# Minibinder mutations against a winged helix-turn-helix domain

The target is a winged helix-turn-helix domain-containing protein from the Bacillus cereus group, and the sequence shown may be one domain of it. Domains of this family commonly bind DNA. The binder is a 94-residue minibinder. Structures and outcomes alike are a prediction model's view of the interface; none of them is a lab result.

Target sequence: RELHVDSDAYKVYVNKVEVPLTTKEFEILQLLLQNEKKVLTRENILEKIWGYEYAGDTRMIDTHMKNIRKKLDIPYIKTVKGIGYKIDE

Starting binder sequence: GDDDEEEDLSDEELAKILLILIAELIKRLEKEKKKVKKKKDKKKNKKVIKQYEKAIKSLKKLKKAIEKGDDTDEFVKEFLKLQRTGRKVRKLVN

Computed backbone of the complex, before any changes:
Amino acid sequence: RELHVDSDAYKVYVNKVEVPLTTKEFEILQLLLQNEKKVLTRENILEKIWGYEYAGDTRMIDTHMKNIRKKLDIPYIKTVKGIGYKIDE
Amino acid sequence: GDDDEEEDLSDEELAKILLILIAELIKRLEKEKKKVKKKKDKKKNKKVIKQYEKAIKSLKKLKKAIEKGDDTDEFVKEFLKLQRTGRKVRKLVN
């Protein structure tokens, strides 16, 4: 697998090359990896990463996901249209 | 970019995903309701517990409808609404 995560350092590598992610982007990626093959809804991700009291729009999850996909350029992050996201090889 | 990389799911595939998500949400709401019962606060906790129970009942009804029905598009919308309701109830506790 070309994707490697260093959870302590908040660093991620693709083919041994570090890919700089923001803190939130890293946390979202880590959440998806910890729940591999499970669909996480936008509400799941928003609440887990920002907390249940955060008033933000769940649509910002789509923006973060676009940035993560663009930066990593890997095929594992799947969109489940109308529902949310998963990591599935 | 957008979220166009994934193809539309069949009704059967979508129903399977929804049933999994519903089961997980019911489990979470039951656990949260149990925690609220332990706080023993008077009328506020009783009202919050009733809201948890209403959400759980609606999810169980949705689960049964999915198991019998063919059209999953309306069920996705209903599930997402109930998930949002759960978050709103969670805010009332804290």
């Amino acid at each position: 697998r070309e994707l490697h995560v260093d959870s302590d350092a908040y660093k991620v590598y693709v083919n041994k090359v570090e890919v700089p992610l923001t803190t939130k982007e890293f946390e979202i990626l880590q959440l998806l990896l910890q729940n591999e093959k499970k669909v996480l809804t936008r509400e799941n991700i928003l609440e887990k990463i920002w907390g249940y009291e955060y008033a933000g729009d769940t649509r910002m999850i789509d923006t973060h996901m676009k940035n993560i996909r663009k930066k990593l350029d890997i095929p594992y992050i799947k969109t489940v249209k109308g529902i949310g996201y998963k990591i599935d090889e | 970019g957008d979220d166009d990389e994934e193809e539309d799911l069949s009704d059967e595939e979508l129903a399977k995903i929804l049933l999994i998500l519903i089961a997980e949400l019911i489990k979470r709401l039951e656990k949260e309701k149990k925690k609220v019962k332990k706080k023993k606060d008077k009328k506020k906790n009783k009202k919050v517990i009733k809201q948890y129970e209403k959400a759980i009942k609606s999810l169980k009804k949705l689960k049964k409808a999915i198991e019998k029905g063919d059209d999953t598009d309306e069920f996705v919308k209903e599930f997402l609404k109930l998930q949002r309701t759960g978050r709103k109830v969670r805010k009332l506790v804290n």

The target site mixes several surfaces. Helix residues E43 and E47 carry negative charge, with N44 and L46 nearby. Strand residues T79, V80 and I83 sit beside loop residues K81 and G82. Other loops add K38, V39, T41, Y52, E53, Y54 and G56.

The starting binder meets this site with helix 1, helix 3 and its N-terminal loop. On helix 1, L14, I17 and L21 pack on target I83, V39 and T41, while E24 and R28 form salt bridges with target K38 and E47. On helix 3, Q83 hydrogen-bonds to T41, and R87 and R90 pair with E43 and E47. This is the first working design.

## Trial 1: E24L and R28N

Q: Helix 1 of the binder loses two charged side chains, through E24L and R28N. What follows?

A: Computed binding goes down, and the working design stays as it is. Before the change, binder E24 forms a salt bridge with target K38, and R28 forms one with target E47. Afterwards the model settles on no reliable placement, so no new contacts can be read. A likely reason is that neither leucine nor asparagine carries the charge needed to keep these pairs. The two mutations come together, so their shares can't be separated.

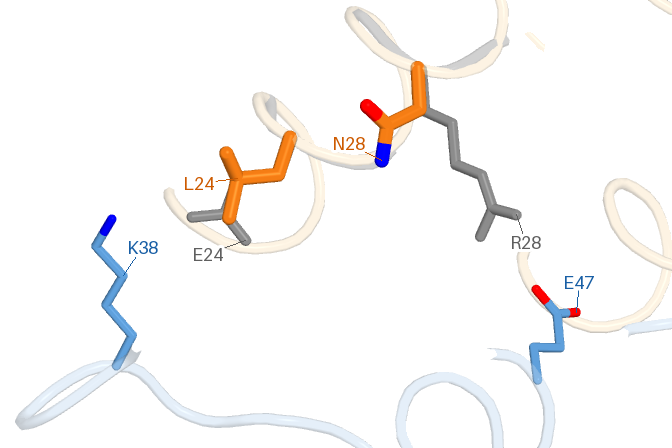
Close-up of R28N and E24L, with the old side chains gray, the new ones orange, and target residues K38 and E47 blue. Throughout, dashed lines are the polar contacts of just the one model drawn; the text counts only contacts that most of the models share.

## Trial 2: L14G and Q83T

Q: L14G is on helix 1 and Q83T on helix 3. How does the pair fare?

A: It is computed to be strongly unfavorable, and neither mutation is kept. Binder L14 packs on target I83, while Q83 hydrogen-bonds to T41 and packs on T41 and E43. The variant has no trustworthy pose. Glycine has no side chain to cover I83, and threonine is shorter than glutamine, so both contacts are probably weakened. This trial can't say which loss matters more.

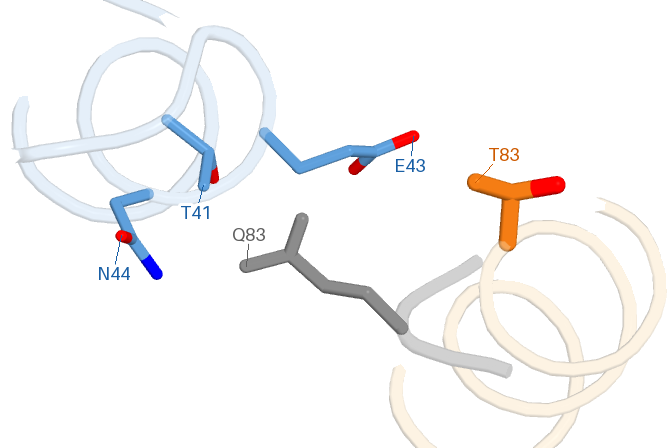
Close-up of Q83T, with the variant laid onto the earlier design's pose and target residues T41, E43 and N44 drawn.

## Trial 3: E7D, L9Q and S58D

Q: E7D and L9Q fall in the N-terminal loop, and S58D in helix 2. What do they do together?

A: The trio is superior by the score and becomes the new working design. Binder L9 only grazes target V80 beforehand. Q9 packs on V80 and its side chain hydrogen-bonds to the backbone of T79 and K81, which leucine's nonpolar side chain can't do. D7 comes lightly against K81, residue 58 touches nothing steadily before or after, and the unchanged L18 now packs on target I83. Q9 shows the clearest new contacts, but the credit remains shared.

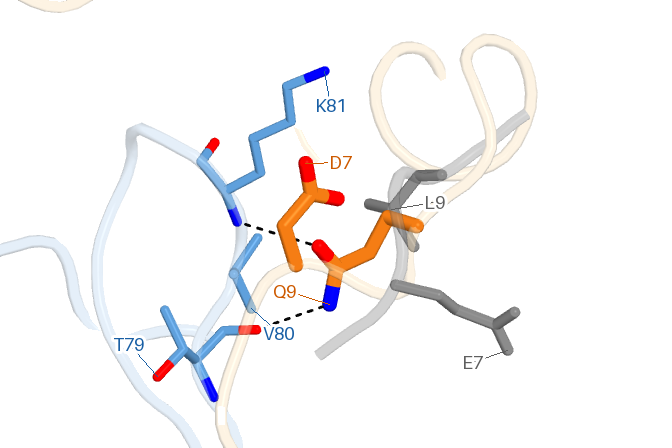
Close-up of E7D and L9Q, with target residues T79, V80 and K81 drawn.

## Trial 4: Q83L

Q: Q83L is made alone on helix 3. Does a nonpolar side chain of similar size serve there?

A: No; this mutation is expected to reduce affinity sharply, and the working design keeps Q83. Glutamine hydrogen-bonds to target T41 and packs on T41 and E43. With leucine, the model finds no dependable interface. Leucine can pack but can't hydrogen-bond through its side chain, which plausibly explains the drop. Here the effect belongs to position 83 alone.

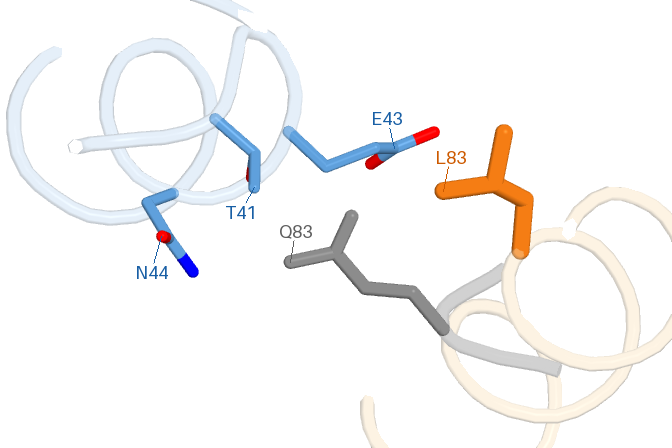
Close-up of Q83L, with the variant laid onto the earlier design's pose and target residues T41, E43 and N44 drawn.

## Trial 5: L18G and R28T

Q: Two helix 1 residues shrink, through L18G and R28T. What is the result?

A: Computed binding goes down by a wide margin, and both mutations are dropped. In the working design, binder L18 packs on target I83 and R28 forms a salt bridge with E47. The variant's pose is too uncertain to show what replaces them. Glycine offers no side chain for I83 and threonine no charge for E47, so either loss could contribute.

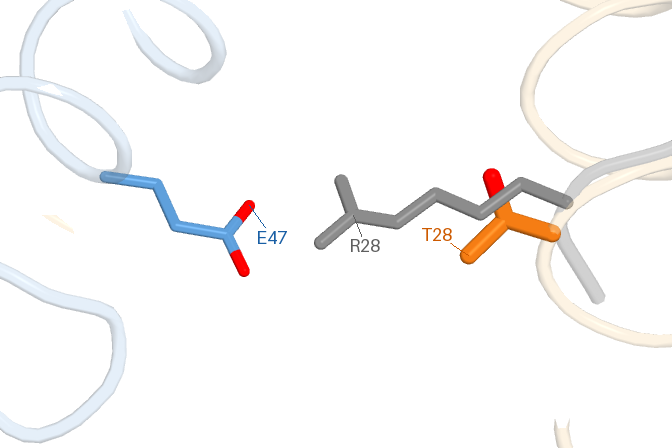
Close-up of R28T, with the variant laid onto the earlier design's pose and target residue E47 drawn.

## Trial 6: E5K and L21D

Q: E5K reverses a charge in the N-terminal loop, and L21D places a charge on helix 1. How do they score?

A: They are far inferior by the score, so the working design doesn't change. Binder L21 packs on target T41, and the backbone of E5 hydrogen-bonds to T79. No firm pose emerges for the variant. Aspartate is smaller than leucine and charged, so it is probably a poor substitute in a packing role. The part played by E5K remains open.

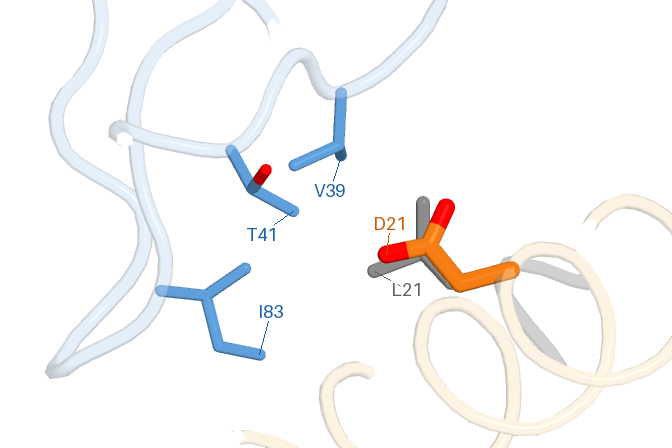
Close-up of L21D, with the variant laid onto the earlier design's pose and target residues V39, T41 and I83 drawn.

## Trial 7: Q83M

Q: Q83M puts a long, flexible, nonpolar side chain on helix 3. Is length enough?

A: It doesn't appear to be: the mutation is computed to be very unfavorable, and Q83 stays. Again the starting contacts are the hydrogen bond to target T41 and packing on T41 and E43, and again the model can't place the variant with confidence. Methionine lacks glutamine's polar amide, so the result fits a need for polarity here.

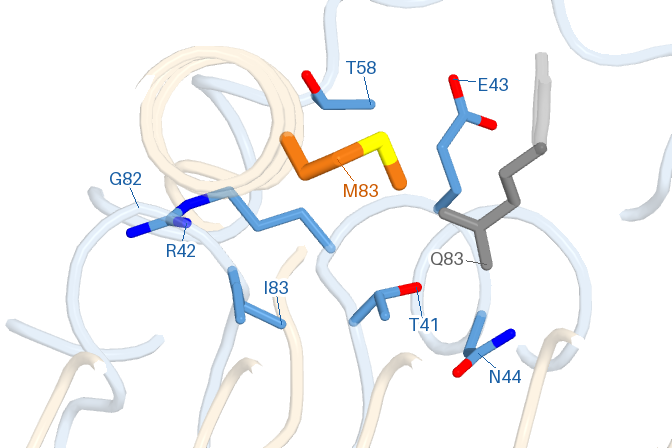
Close-up of Q83M, with the variant laid onto the earlier design's pose and target residues including T41, E43, N44 and I83 drawn.

## Trial 8: L80N

Q: L80N swaps a nonpolar residue for a polar one on helix 3. What changes?

A: The mutation is expected to enhance affinity, and it is carried into the working design. Binder L80 makes only a faint contact with target G82, whereas the N80 side chain hydrogen-bonds to the G82 backbone. Asparagine's amide can form that bond and leucine's side chain can't, a likely source of the gain. Elsewhere, binder D7 now packs on target K78.

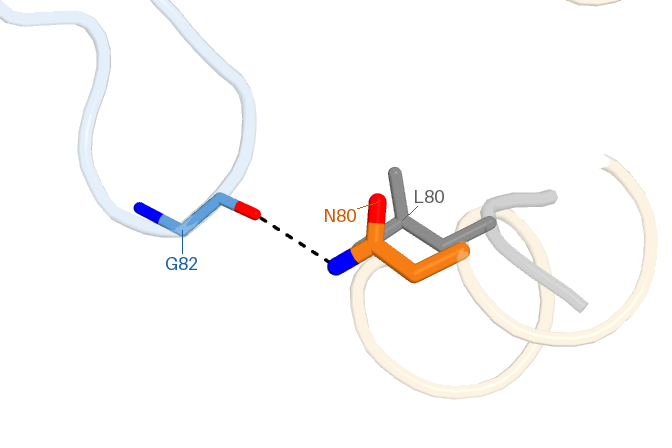
Close-up of L80N, with target residue G82 drawn.

## Trial 9: E24L, Q83I and R90L

Q: Three polar or charged residues become nonpolar: E24L on helix 1, and Q83I and R90L on helix 3. What happens?

A: Computed binding goes down heavily, and none of the three is kept. In the working design, binder E24 only skims target K38, Q83 hydrogen-bonds to T41 and packs on T41 and E43, and R90 forms a salt bridge with E47. The variant yields no reliable contacts. Losing polarity at 83 and charge at 90 may both hurt, but the trial can't divide the blame.

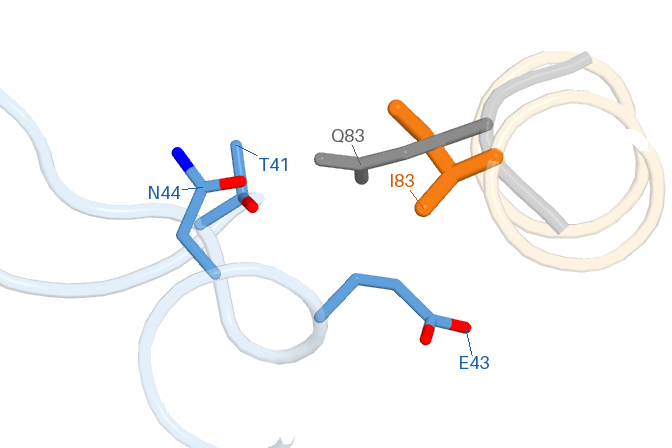
Close-up of Q83I, with target residues T41, E43 and N44 drawn.

## Trial 10: D4P and K40P

Q: Two loop residues become proline, through D4P and K40P. Does the interface respond?

A: Barely: computed binding stays about level, and the working design is retained. Neither position has a steady target contact before or after. That absence is the simplest explanation for the flat result.

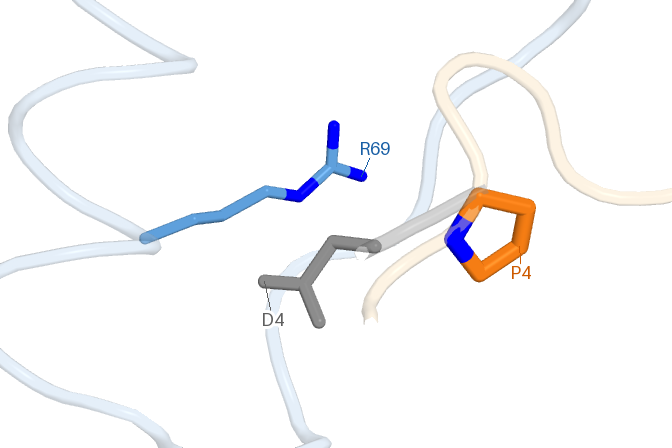
Close-up of D4P, with target residue R69 drawn.

## Trial 11: V76I and K91Q

Q: V76I and K91Q both lie on helix 3. What does the pair achieve?

A: It is computed to be favorable and becomes the working design. Binder I76 packs on target G82 and I83, just as V76 does. K91 packs on Y52 and E53; Q91 keeps the Y52 packing, gives up E53, and hydrogen-bonds through its side chain to the Y52 backbone. That new bond may help, as may the slightly larger side chain at 76, but the two aren't tested apart.

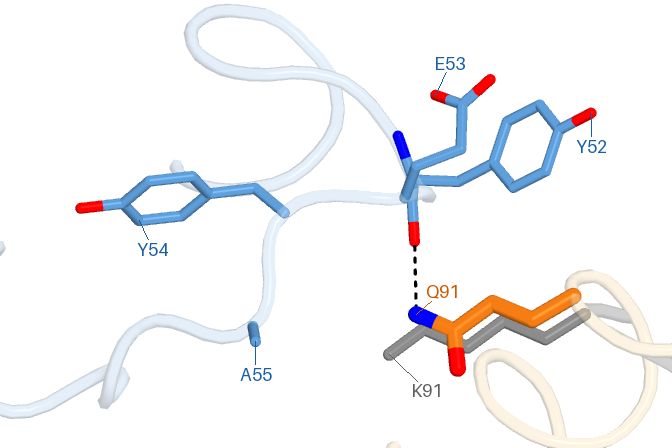
Close-up of K91Q, with target residues Y52, E53, Y54 and A55 drawn.

## Trial 12: D3E, E5N and K64T

Q: D3E and E5N alter the N-terminal loop, and K64T alters helix 2. Do they matter?

A: Hardly: the score is nearly unchanged, and the mutations aren't carried forward. None of the three positions holds a steady target contact in either version, which fits the small effect.

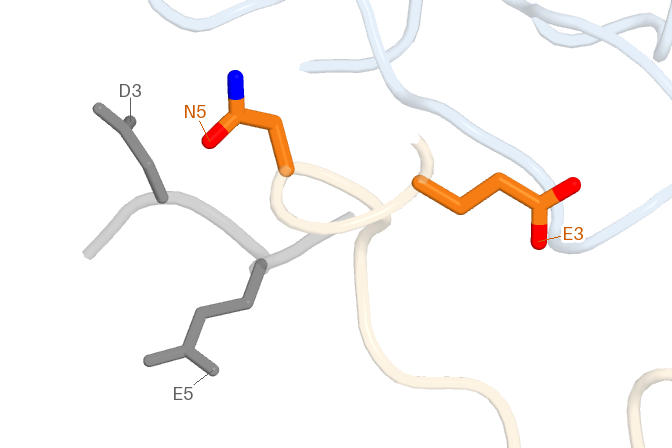
Close-up of D3E and E5N, with the old binder laid onto the new pose and no target residue close enough to be drawn.

## Trial 13: E5N, E53K and Q91R

Q: E5N is in the N-terminal loop, E53K on helix 2 and Q91R on helix 3. Where does this land?

A: It lands level with the working design, which stays in place. Binder R91 loses the hydrogen bond to the Y52 backbone but packs on target Y52 and E53. Arginine's positive charge suits E53, which may offset the loss. N5 brushes R69 and T79, and K53 touches nothing steadily.

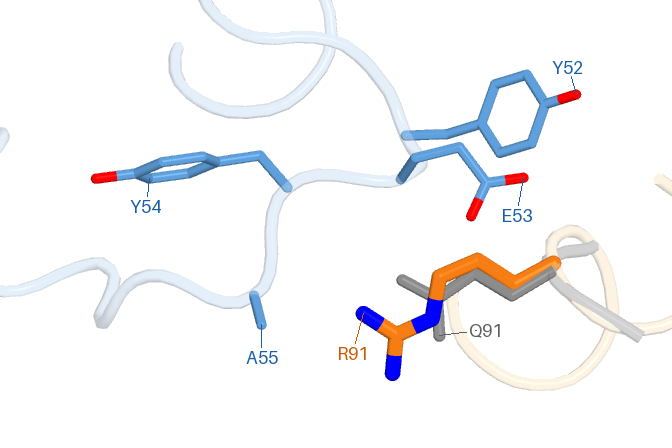
Close-up of Q91R, with target residues Y52, E53, Y54 and A55 drawn.

## Trial 14: D3E and E30K

Q: D3E keeps a negative charge in the loop, while E30K reverses one on helix 1. What is the effect?

A: Computed binding shows no real movement, and the working design remains. Neither residue contacts the target steadily before or after. The unchanged binder F79 loses its packing on target T41, yet the score holds, so that contact doesn't seem decisive.

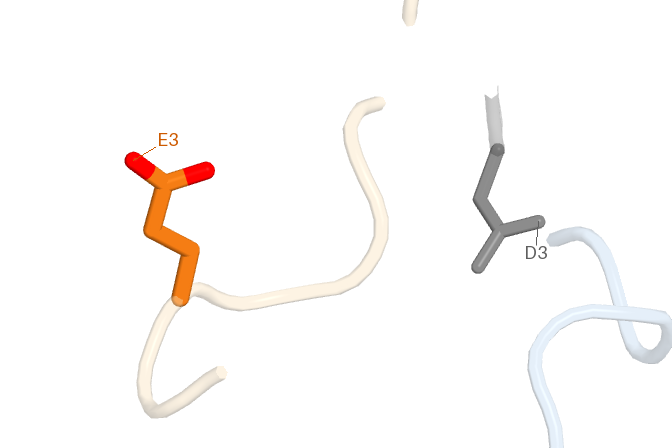
Close-up of D3E, with the old binder laid onto the new pose and no target residue close enough to be drawn.

## Trial 15: E5N and E53K

Q: E5N and E53K now appear without a change at position 91. Does that alter the picture?

A: No, the score is again about even, and neither mutation is adopted. Both positions lack steady target contacts throughout. Set beside the trial that adds Q91R, this suggests that glutamine and arginine are close to interchangeable at 91.

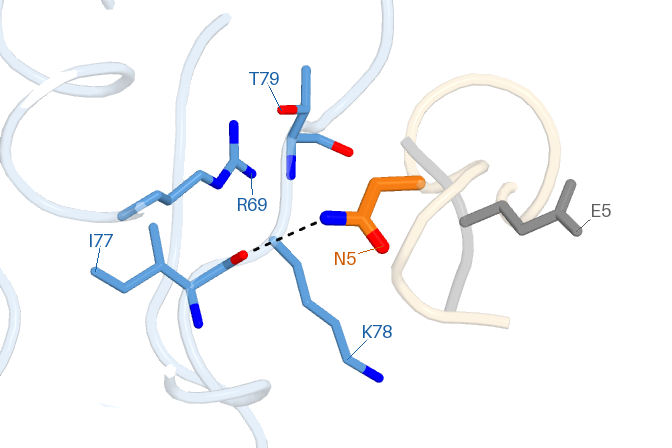
Close-up of E5N, with target residues R69, I77, K78 and T79 drawn.

## Trial 16: L14V and L18I

Q: Two helix 1 leucines change to other nonpolar residues, through L14V and L18I. Is the swap neutral?

A: No, it is inferior by the score, and the working design keeps both leucines. Binder L14 lightly touches target V80, K81 and I83, while V14 reaches only I83. I18 still packs on I83, as L18 does. Valine's smaller size may cost some coverage, though the contacts alone don't settle which mutation is responsible.

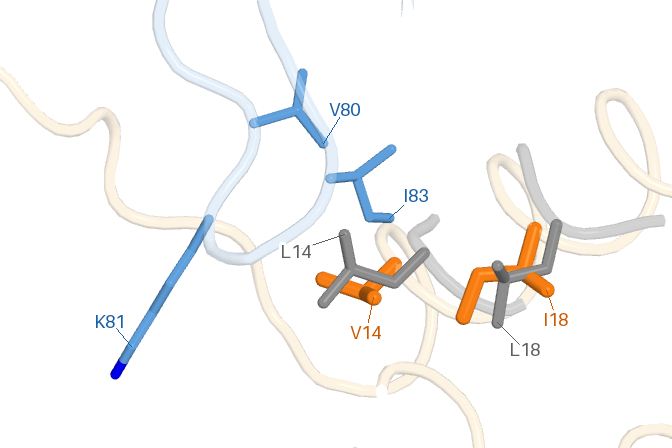
Close-up of L14V and L18I, with target residues V80, K81 and I83 drawn.

## The best design

The best design is the one reached with V76I and K91Q. It also carries E7D, L9Q, S58D and L80N, and its computed binding is far better than the starting binder's.

Final binder sequence: GDDDEEDDQSDEELAKILLILIAELIKRLEKEKKKVKKKKDKKKNKKVIKQYEKAIKDLKKLKKAIEKGDDTDEFIKEFNKLQRTGRKVRQLVN

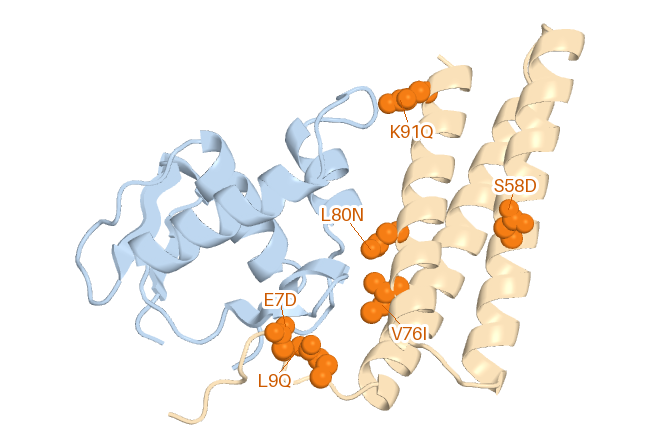
The whole final complex, with the target pale blue, the binder pale orange, and the side chains that differ from the start shown as orange spheres.

## What this target wants from a binder

The predictions favor a polar, hydrogen-bonding helix 3. Q83 is the clearest case: leucine and methionine each fail there alone, and threonine and isoleucine fail in combinations. N80 is supported by its own trial, probably through the G82 backbone. Q9 in the loop looks useful against T79 and K81, although it arrives with other mutations.

Helix 1 is predicted to need nonpolar side chains facing V39, T41 and I83, supplied by I17, L18 and L21, with L14 lending lighter contact. Glycine at 14 or 18 and aspartate at 21 appear only in losing pairs, so avoiding them is sensible but not proven residue by residue.

The acidic E43 and E47 call for positive charge, which R87, R28 and R90 provide. Replacing R28 or R90 with uncharged residues accompanies losses every time, always alongside other mutations. Position 91 accepts glutamine or arginine beside Y52, and position 76 suits valine or isoleucine.

Changes at 3, 4, 30, 40, 53 and 64, which lack steady contacts, make little computed difference. Effort is better spent on the contacting faces of helices 1 and 3.